# A nanobody on a winged helix-turn-helix domain: a case study in interface chemistry

The surface considered here is a mixed one. It belongs to a winged helix-turn-helix domain-containing protein from Nocardioides, and the binder that covers it is a nanobody, a single antibody domain of 114 residues. Folds of this family are commonly found in DNA-binding proteins. Everything below, structures and outcomes alike, is computed by a structure prediction model, not measured, and real binding may behave differently.

Target: MWEVQDVRLDPSTRRVWRGADEVVLSRKEFDLVHALISRAGEIVTRDELMRDVWHTSFWSSSKTIDVHLGWVRRKLGDDTRRPTLITTIRGRGLRFEVSAPVHGRASV

Starting binder: DVQLQESGGGLVQAGGSLRLSCAASGSLSSVNVLGWWRQAPGKEREFVARITFGGITRLADSVKGRFTISIDSAENTLALQMNRLKPEDTAVYYCFALGAGLYWGQGTQVTVSS

Here is the predicted structure of the unmutated complex.
């Protein structure tokens, strides 16, 4: 089980929630969120995502990441203009944010 | 809940070594990974290293070959061995735990003098 912000993801059942609401993701959408939330706060490169989610090193297909990210943001209720869950770090990759807007806060 | 307590920070000359420790306690069955982040003055927190209880590790490219992360699962103690330290490694180092929640320690200062 992974939980960051109000997103919960269970790899054993392949289920995900935003707050109280279960969210139905496609297989690749789930794998994308799983790869990011399990590395929350880290920048995950597009090469890593293609390798880990799409099982390829051929990065000319990086548009598939952006398409799936758009669907994920919509389904999770993340703002596509100013996202608070999954951000694009230009020139670096994607990051599942540990908190919005303040980085590194502990749960106390 | 999970409690994390760091130790081992200090002042060291460039090229030197330090070993950081983090004692983890509480609801550890909900934790999937333990690791280290760091924050230099005026910069964002950045990932350093993580380890699973099964010993699977990941290190940031900037520290690969110089830092080693390990865990003593009998004592629930996380360690970061830092070798060939550089002034750019100067930061507050935070222990973290991630799983069914995200938890941080209070941090320990590492200062690398040139």
């Amino acid at each position: 089980m992974w939980e960051v912000q109000d997103v919960r993801l269970d790899p054993s059942t392949r289920r995900v929630w935003r707050g109280a609401d279960e969210v139905v993701l496609s297989r690749k959408e789930f794998d994308l969120v799983h790869a990011l939330i399990s590395r929350a706060g880290e920048i995950v490169t597009r090469d890593e995502l293609m390798r880990d989610v799409w099982h390829t090193s051929f990065w000319s297909s990086s548009k598939t990441i952006d398409v799936h990210l758009g669907w994920v943001r919509r389904k999770l209720g993340d703002d596509t203009r100013r996202p608070t869950l999954i951000t694009t770090i230009r020139g670096r990759g994607l990051r599942f944010e540990v908190s919005a807007p303040v980085h590194g806060r502990a749960s106390v | 809940d999970v409690q994390l307590q760091e130790s081992g920070g200090g002042l060291v000359q460039a090229g030197g070594s330090l070993r950081l420790s983090c004692a983890a306690s509480g609801s550890l069955s909900s934790v999937n990974v333990l690791g280290w982040w760091r924050q230099a003055p005026g910069k964002e927190r950045e990932f350093v290293a993580r380890i699973t209880f099964g010993g699977i590790t990941r290190l940031a490219d900037s520290v690969k070959g110089r830092f080693t992360i390990s865990i003593d699962s009998a004592e629930n103690t996380l360690a970061l061995q830092m070798n060939r330290l550089k002034p750019e490694d100067t930061a507050v180092y935070y222990c973290f735990a991630l799983g069914a929640g995200l938890y941080w320690g209070q941090g320990t200062q590492v200062t690398v003098s040139s």

Residues are numbered sequentially along each chain as shown.

The covered surface has two characters. One part is the target's N-terminal end, where Met1 lies in a loop and Trp2, Glu3 and Val4 follow in a strand; with Val98, from a loop near the other end of the chain, it offers greasy side chains and exposed backbone. The other part is more polar: Ile37, Ser38 and Arg39 end a helix, Ala40, Gly41 and Glu42 form the loop after it, and Glu48 sits in the next helix. Two acidic residues and one basic residue therefore lie close together.

The starting nanobody meets the first part with CDR1 and CDR3. The side chain of its Asn32 hydrogen-bonds to the backbone of target Met1 and rests on target Trp2, which Val33 and Leu98 also touch. Gly99 pairs backbone to backbone with target Glu3, Ala100 lies against Met1, and Leu102 covers Val98. On the polar side, CDR2 supplies Arg50, which forms a salt bridge with target Glu42 and a hydrogen bond to the backbone of Ser38, and Arg58, which forms salt bridges with Glu42 and Glu48 but also lies near the like-charged Arg39. The framework residues Trp37 and Phe47 pack against Gly41 and Glu42.

Each variant below is built on the best design so far, called the template.

1. The first variant carries two mutations, threonine in place of Val33 in CDR1 and asparagine in place of Gly99 in CDR3. The modelled interaction gets much weaker, and the template stays as it was. In the template, Val33 packs against target Trp2 and Gly99 pairs through its backbone with target Glu3. In the variant the model finds no placement it can trust, so neither new residue has contacts worth reading. Asparagine adds a side chain where glycine has none, which may crowd the backbone pairing, but the two mutations are not separated here.

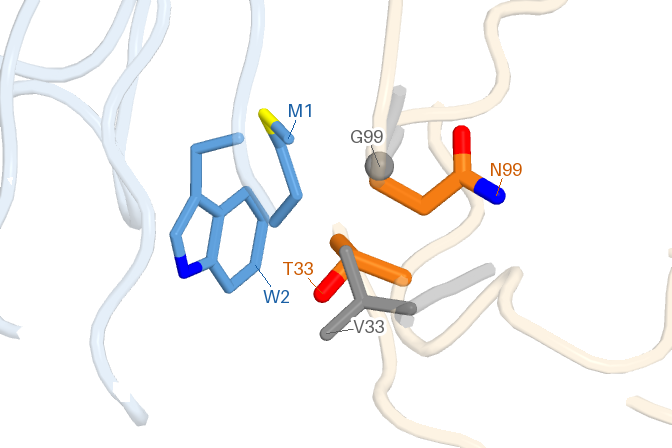
Asparagine in place of Gly99 and threonine in place of Val33, with the old side chains in gray, the new ones in orange and target residues Met1 and Trp2 in blue. Here and below, any dashes link polar atoms that lie close in one sampled model; the discussion ignores those that don't recur across predictions.

2. Next come proline in place of Arg50 in CDR2, tyrosine in place of Leu102 and arginine in place of Tyr103, both in CDR3. Again the modelled interaction becomes much weaker, and none of the three is kept. Arg50 had reached target Glu42 with its charge and the Ser38 backbone with a hydrogen bond; Leu102 had covered target Val98; Tyr103 had no steady contact. The predicted complex loses its definition. Proline has no charge to offer Glu42, a likely part of the loss, though the other two mutations may share in it.

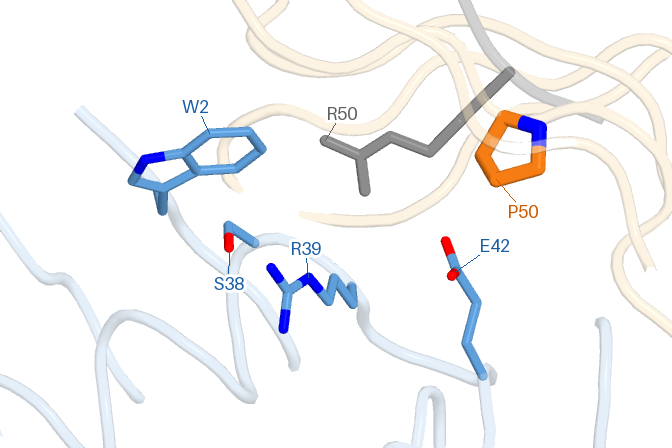
Proline in place of Arg50, laid onto the earlier design's pose, near target residues Trp2, Ser38, Arg39 and Glu42.

3. This variant stays within CDR3, with lysine in place of Leu98 and glutamate in place of Gly101. It is predicted to interact far more weakly than the template, which is left unchanged. Leu98 is a greasy contact on target Trp2, while Gly101 comes only marginally near target Glu3. No reliable pose remains after the change. One plausible reason is that both mutations put a charge into a tight part of the interface, and glutamate would do so close to an acidic target residue.

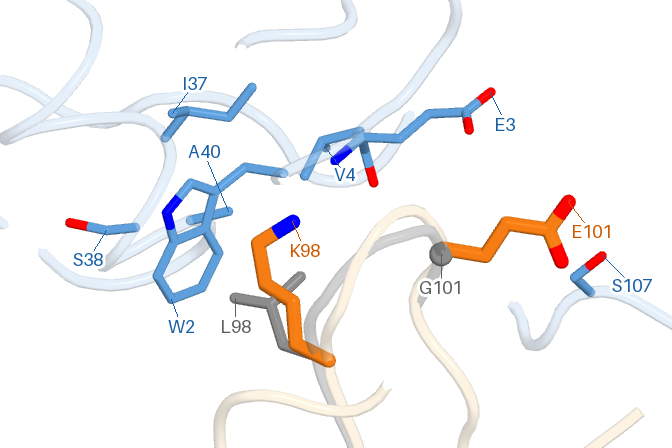
Lysine in place of Leu98 and glutamate in place of Gly101, laid onto the earlier design's pose, near target residues Trp2, Glu3, Val4, Ile37, Ser38, Ala40 and Ser107.

4. Three mutations are combined here: lysine in place of Asn32, threonine in place of Val33 and lysine in place of Arg58. The modelled interaction gets stronger, and all three are carried forward into the new template. Lys32 gives up asparagine's hydrogen bond to the Met1 backbone but now lies along both Met1 and Trp2. Thr33 has only a faint contact with Trp2. Lys58 keeps the salt bridges to target Glu42 and Glu48 without the close approach to Arg39 that Arg58 had, which may ease a repulsion. The picture is not all gain, since the unchanged Arg50 now sits near Arg39 and loses its hydrogen bond to Ser38. Which mutation helps most cannot be told.

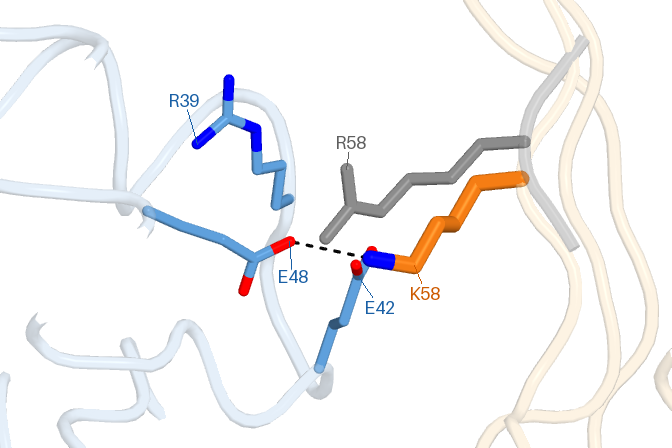
Lysine in place of Arg58, near target residues Arg39, Glu42 and Glu48.

5. Phenylalanine in place of Arg50 is paired with valine in place of Leu98. The result is a much weaker modelled interaction, and the template stands. Arg50 had held target Glu42 by a salt bridge, despite lying near Arg39, and Leu98 had packed on Trp2. The model can no longer place the binder with confidence. Phenylalanine cannot replace the lost positive charge beside Glu42, which probably matters; whether the shorter valine also hurts is not resolved.

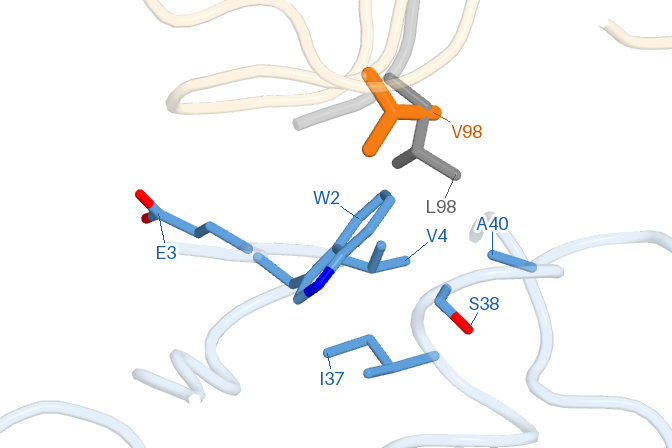
Valine in place of Leu98, laid onto the earlier design's pose, near target residues Trp2, Glu3, Val4, Ile37, Ser38 and Ala40.

6. A single mutation, threonine in place of Gly54 in CDR2, leaves the modelled interaction essentially unchanged, and it is not kept. Glycine has no steady contact with the target at this position, and neither does threonine. A small polar side chain that touches nothing across the interface would be expected to matter little.

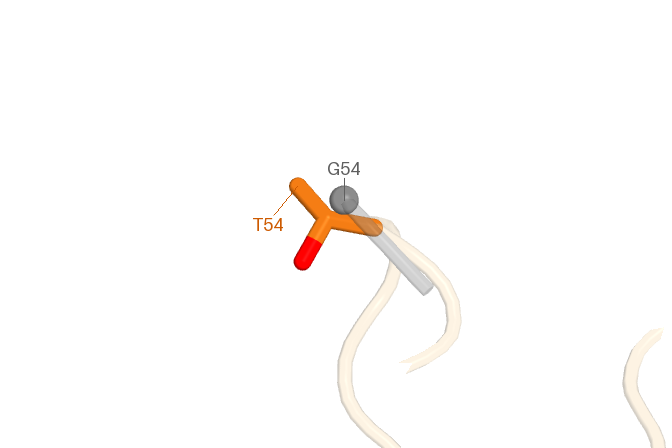
Threonine in place of Gly54, where no target residue is close enough to be drawn.

7. The next variant has alanine in place of Lys32, histidine in place of Ala100 and asparagine in place of Gly101. Its modelled interaction is much weaker, so the template is retained. Lys32 had covered target Met1 and Trp2. Ala100 had paired backbone to backbone with Met1 as well as packing on it, and Gly101 had made a similar backbone bond with Glu3. With all three altered, the pose is lost. Alanine is too short to cover what lysine covered, and the other two mutations add bulk beside backbone pairings; the contribution of each remains unknown.

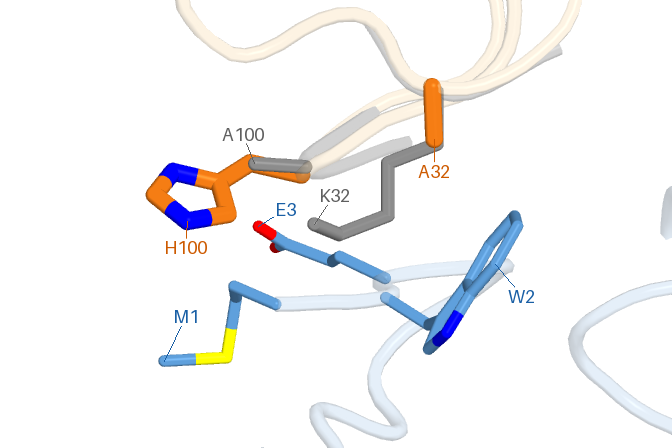
Histidine in place of Ala100 and alanine in place of Lys32, laid onto the earlier design's pose, near target residues Met1, Trp2 and Glu3.

8. Glutamate in place of Gly99 is tested alone, and the modelled interaction gets much weaker. The template keeps its glycine. Gly99 contributes through its backbone, which bonds to the backbone of target Glu3, and after the mutation no dependable contact survives. Because this is the only change, the loss belongs to it. The likely reason is size: a long side chain now has to fit where there was none.

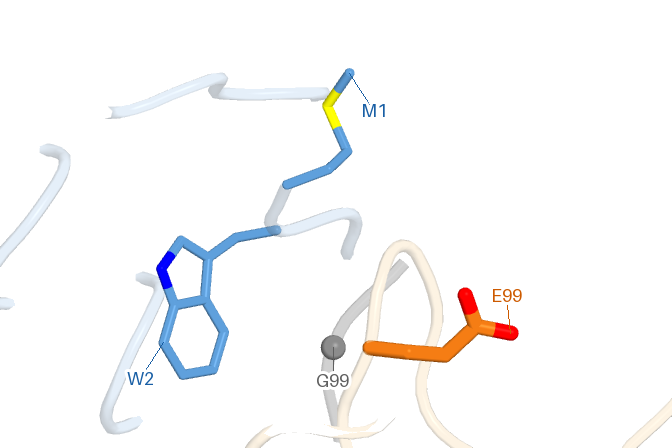
Glutamate in place of Gly99, laid onto the earlier design's pose, near target residues Met1 and Trp2.

9. Here alanine replaces Gly99 and aspartate replaces Gly101. The modelled interaction drops sharply once more, and both glycines stay in the template. Each of them pairs through its backbone with target Glu3, and the model finds no firm arrangement without them. Aspartate would bring a negative charge near an acidic residue, a plausible source of strain, but the smaller change to alanine cannot be cleared of blame.

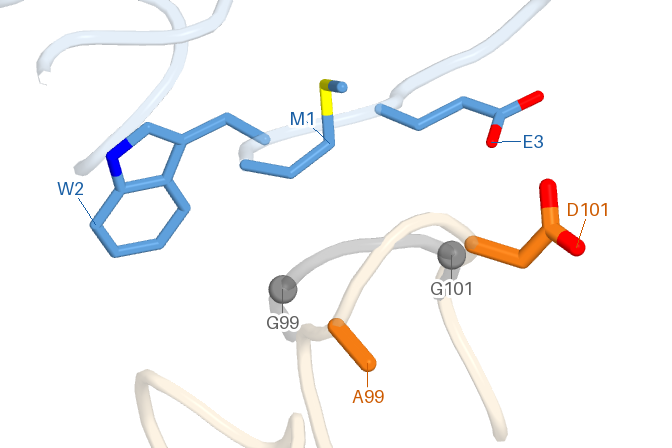
Alanine in place of Gly99 and aspartate in place of Gly101, laid onto the earlier design's pose, near target residues Met1, Trp2 and Glu3.

10. This variant combines leucine in place of Arg50, serine in place of Lys58 and serine in place of Leu98. Its modelled interaction is far weaker, and nothing is carried forward. Two positive charges disappear from the side facing target Glu42 and Glu48, and the greasy contact on Trp2 is cut back to a small polar group. The pose dissolves. Losing both basic partners of the acidic pair is a reasonable explanation, although the change at Leu98 may add to it.

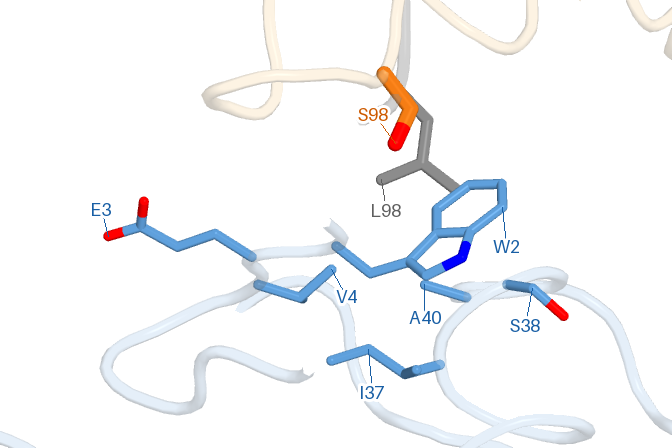
Serine in place of Leu98, laid onto the earlier design's pose, near target residues Trp2, Glu3, Val4, Ile37, Ser38 and Ala40.

11. Phenylalanine in place of Lys32, on its own, makes the modelled interaction much weaker, and lysine remains in the template. Lys32 lies over target Met1 and Trp2, two residues that an aromatic ring might be expected to suit. Even so, no trustworthy pose is found. The contacts do not explain why.

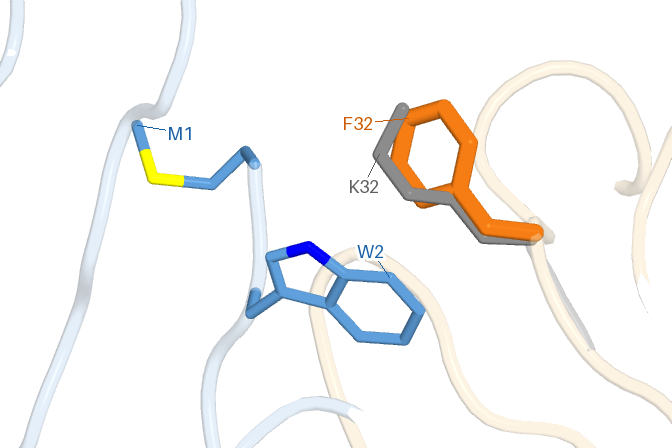
Phenylalanine in place of Lys32, laid onto the earlier design's pose, near target residues Met1 and Trp2.

12. Asparagine in place of Lys32 returns that position to its starting residue, alongside glutamate in place of Gly55 and serine in place of Ala100. The modelled interaction is again much weaker, and the template does not change. Lys32 and Ala100 both touch target Met1, while Gly55 has no steady contact. The predicted pose is no longer reliable. Asparagine was acceptable here in the starting design, so the failure may depend on the combination, and the contacts do not single out a cause.

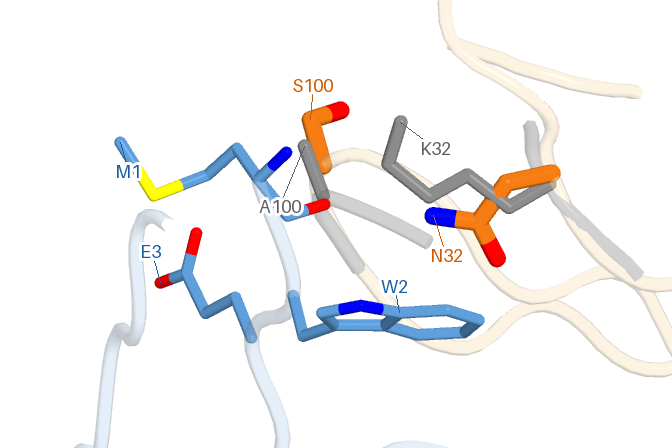
Asparagine in place of Lys32 and serine in place of Ala100, laid onto the earlier design's pose, near target residues Met1, Trp2 and Glu3.

13. Two mutations to serine, in place of Thr57 in CDR2 and in place of Leu102 in CDR3, make the modelled interaction stronger. Both join the template. Position 57 has no steady contact before or after. Leu102 had packed on target Val98, whereas Ser102 only grazes Val98 and Glu3. In exchange, neighbouring binder residues gain contacts: Phe96 on Val98, Leu98 on Ala40 and Trp37 on Glu42. Perhaps the smaller serine gives these larger side chains room to settle, though the share due to Ser57 is not isolated.

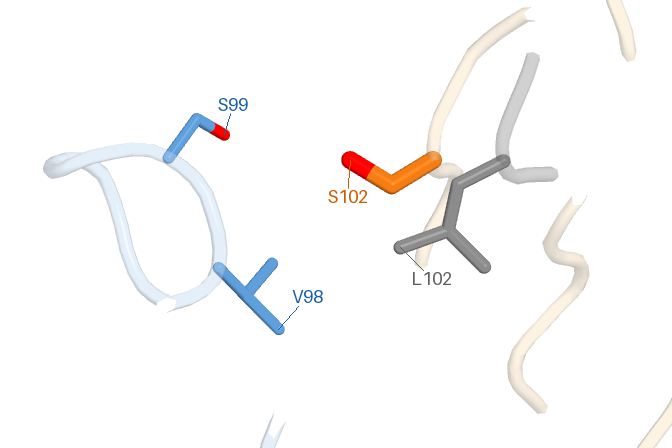
Serine in place of Leu102, near target residues Val98 and Ser99.

14. Lysine in place of Arg50, a mutation that keeps the positive charge, weakens the modelled interaction plainly, though not drastically. Arginine stays. Both residues pack on target Glu42 and form a salt bridge with it, and lysine even avoids the closeness to Arg39. The listed contacts therefore do not account for the loss; arginine's larger charged group may simply fill this spot better.

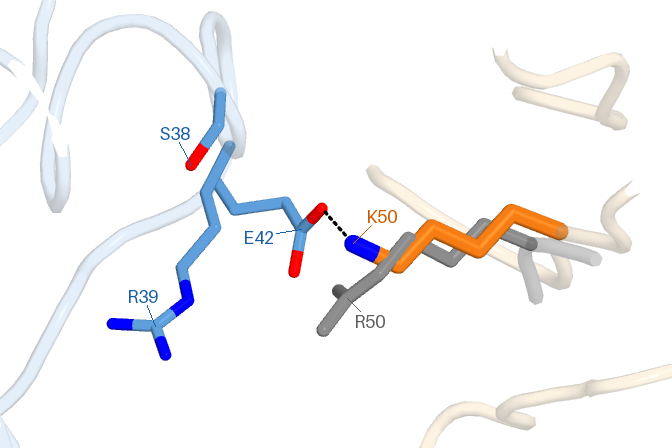
Lysine in place of Arg50, near target residues Ser38, Arg39 and Glu42.

15. With serine in place of Ala100 as the only mutation, the modelled interaction holds about level, and the template keeps alanine. Ala100 packs on target Met1 and pairs with it backbone to backbone. Ser100 instead uses its side chain to hydrogen-bond to the Met1 backbone. One polar contact seems to stand in for another, which would fit so small a change in size.

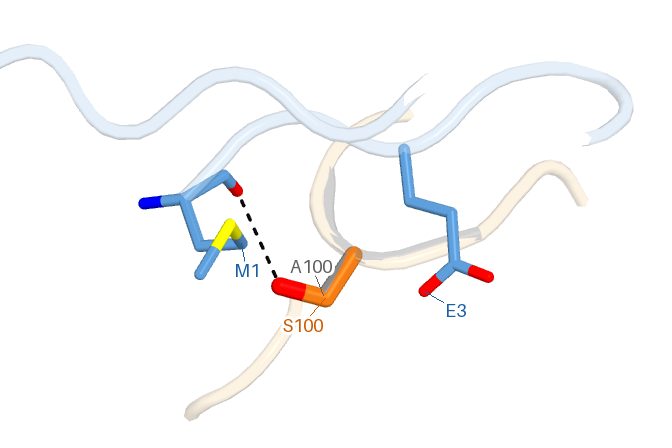
Serine in place of Ala100, near target residues Met1 and Glu3.

16. Isoleucine in place of Phe96 in CDR3 produces a much weaker modelled interaction and is not kept. Phe96 packs on target Val98; isoleucine makes only slight contact there, and the whole pose shifts. Trp37 moves onto Val98 and leaves Glu42, and Lys58 loses its salt bridge with Glu48. Isoleucine is also greasy, so the likely difference is the broad aromatic ring, which it cannot replace.

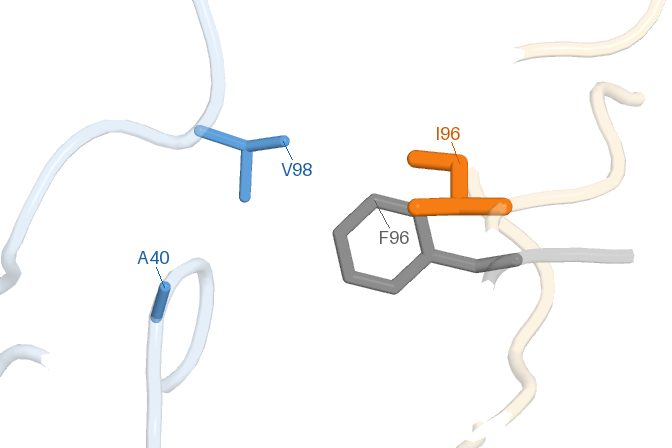
Isoleucine in place of Phe96, near target residues Ala40 and Val98.

17. Lysine in place of Arg50 returns, now together with tyrosine in place of Ala100. The modelled interaction is much weaker, and the template stands. Lys50 still holds target Glu42. Tyr100 keeps the backbone bond to Met1 and gains packing on Met1, Glu3 and Arg8, yet the pose shifts, with Trp37 leaving Glu42 and Lys58 leaving Glu48. The bulk of tyrosine may push the binder out of place, so that contacts won at one edge are paid for at the other. Lysine at position 50 was already unfavorable alone and probably adds to the loss.

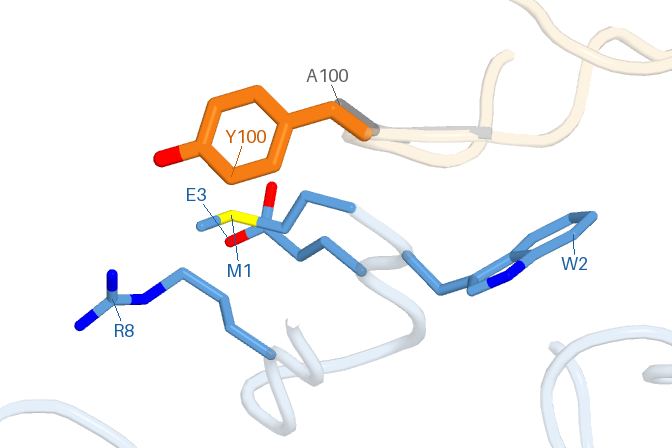
Tyrosine in place of Ala100, near target residues Met1, Trp2, Glu3 and Arg8.

18. Tyrosine in place of Leu98 is made alone, and the modelled interaction becomes much weaker. Leucine is retained. It packs on target Trp2 and Ala40, and with tyrosine no confident arrangement is left to describe. Tyrosine is larger and carries a polar hydroxyl, and either feature could be poorly accommodated in this closely packed spot.

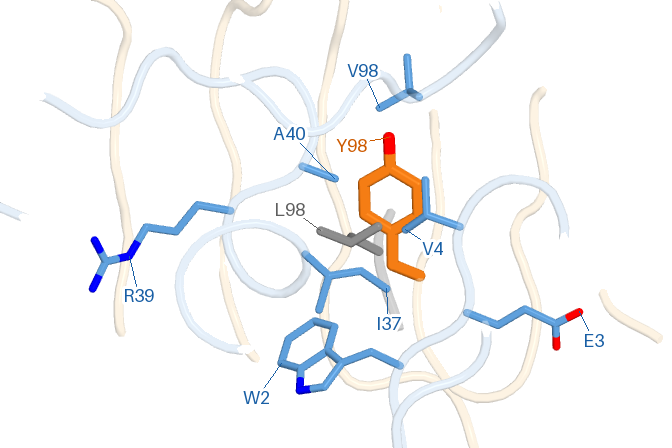
Tyrosine in place of Leu98, laid among target residues Trp2, Glu3, Val4, Ile37, Arg39, Ala40 and Val98.

19. Aspartate in place of Thr52 in CDR2 makes the modelled interaction stronger, and it enters the template. Neither threonine nor aspartate has a steady contact with the target, so the interface contacts give no reason for the gain. An indirect effect within the binder is possible, but nothing here demonstrates one.

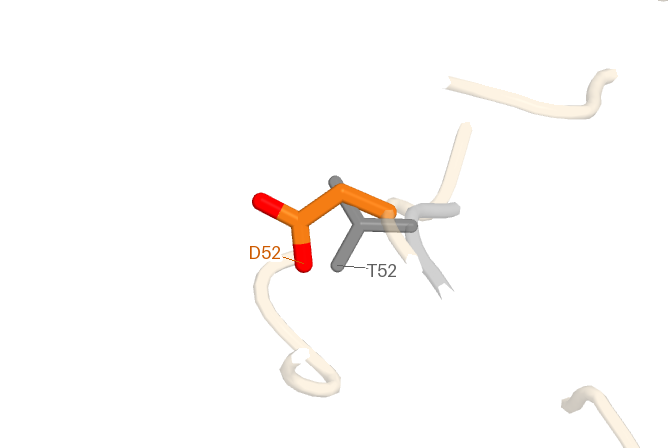
Aspartate in place of Thr52, where no target residue is close enough to be drawn.

This last variant is the best design overall, and its modelled interaction is much stronger than that of the starting nanobody. It differs from the start by Lys32, Thr33, Asp52, Ser57, Lys58 and Ser102.

Final binder: DVQLQESGGGLVQAGGSLRLSCAASGSLSSVKTLGWWRQAPGKEREFVARIDFGGISKLADSVKGRFTISIDSAENTLALQMNRLKPEDTAVYYCFALGAGSYWGQGTQVTVSS

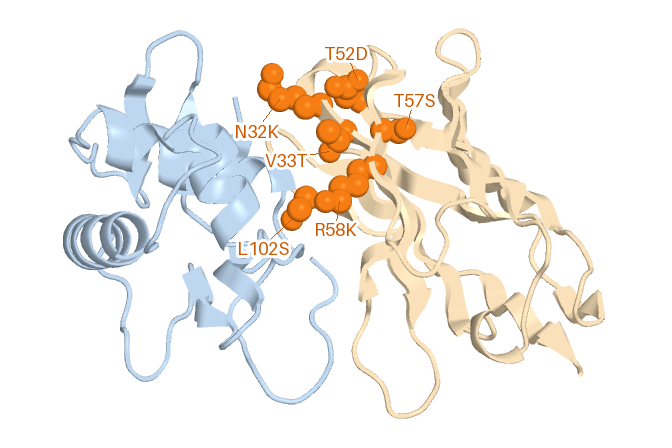
The whole final complex, with the target in pale blue, the binder in pale orange and the side chains that differ from the start as orange spheres.

What this target wants from a binder, as far as the predictions go, is a positive, well-anchored CDR2 beside a slim, greasy CDR3.

On the polar side, the predictions favor arginine at position 50, facing target Glu42. Lysine there is weaker even alone, and the uncharged replacements all accompany large losses, though always in company. At position 58 lysine serves well, keeping a salt bridge to Glu48 in the final design. Trp37 and Phe47 complete this side by packing around Gly41 and Glu42.

On the greasy side, leucine is favored at position 98, against Trp2 and Ala40. Tyrosine fails there by itself; lysine, valine and serine fail only in combinations, so their own effects are less certain. Phenylalanine at position 96 suits Val98 better than isoleucine does. Lysine at position 32 covers Met1 and Trp2 and is favored over phenylalanine, while the case against alanine and asparagine is clouded by accompanying mutations.

The backbone pairings with Met1 and Glu3 call for small residues. Glycine is the safe choice at position 99, where glutamate alone is very damaging. Glycine at 101 is also favored, though less firmly, because its replacements were never tried alone. Position 100 accepts alanine or serine about equally, and larger residues there appear only in failing combinations. Serine at position 102 comes with a gain, but it arrived with Ser57.

The predictions therefore advise against adding bulk along the tip of CDR3 or removing positive charge opposite Glu42 and Glu48. They also counsel modesty about positions that touch nothing: threonine at 54 changes little, whereas aspartate at 52 helps for reasons the contacts do not reveal.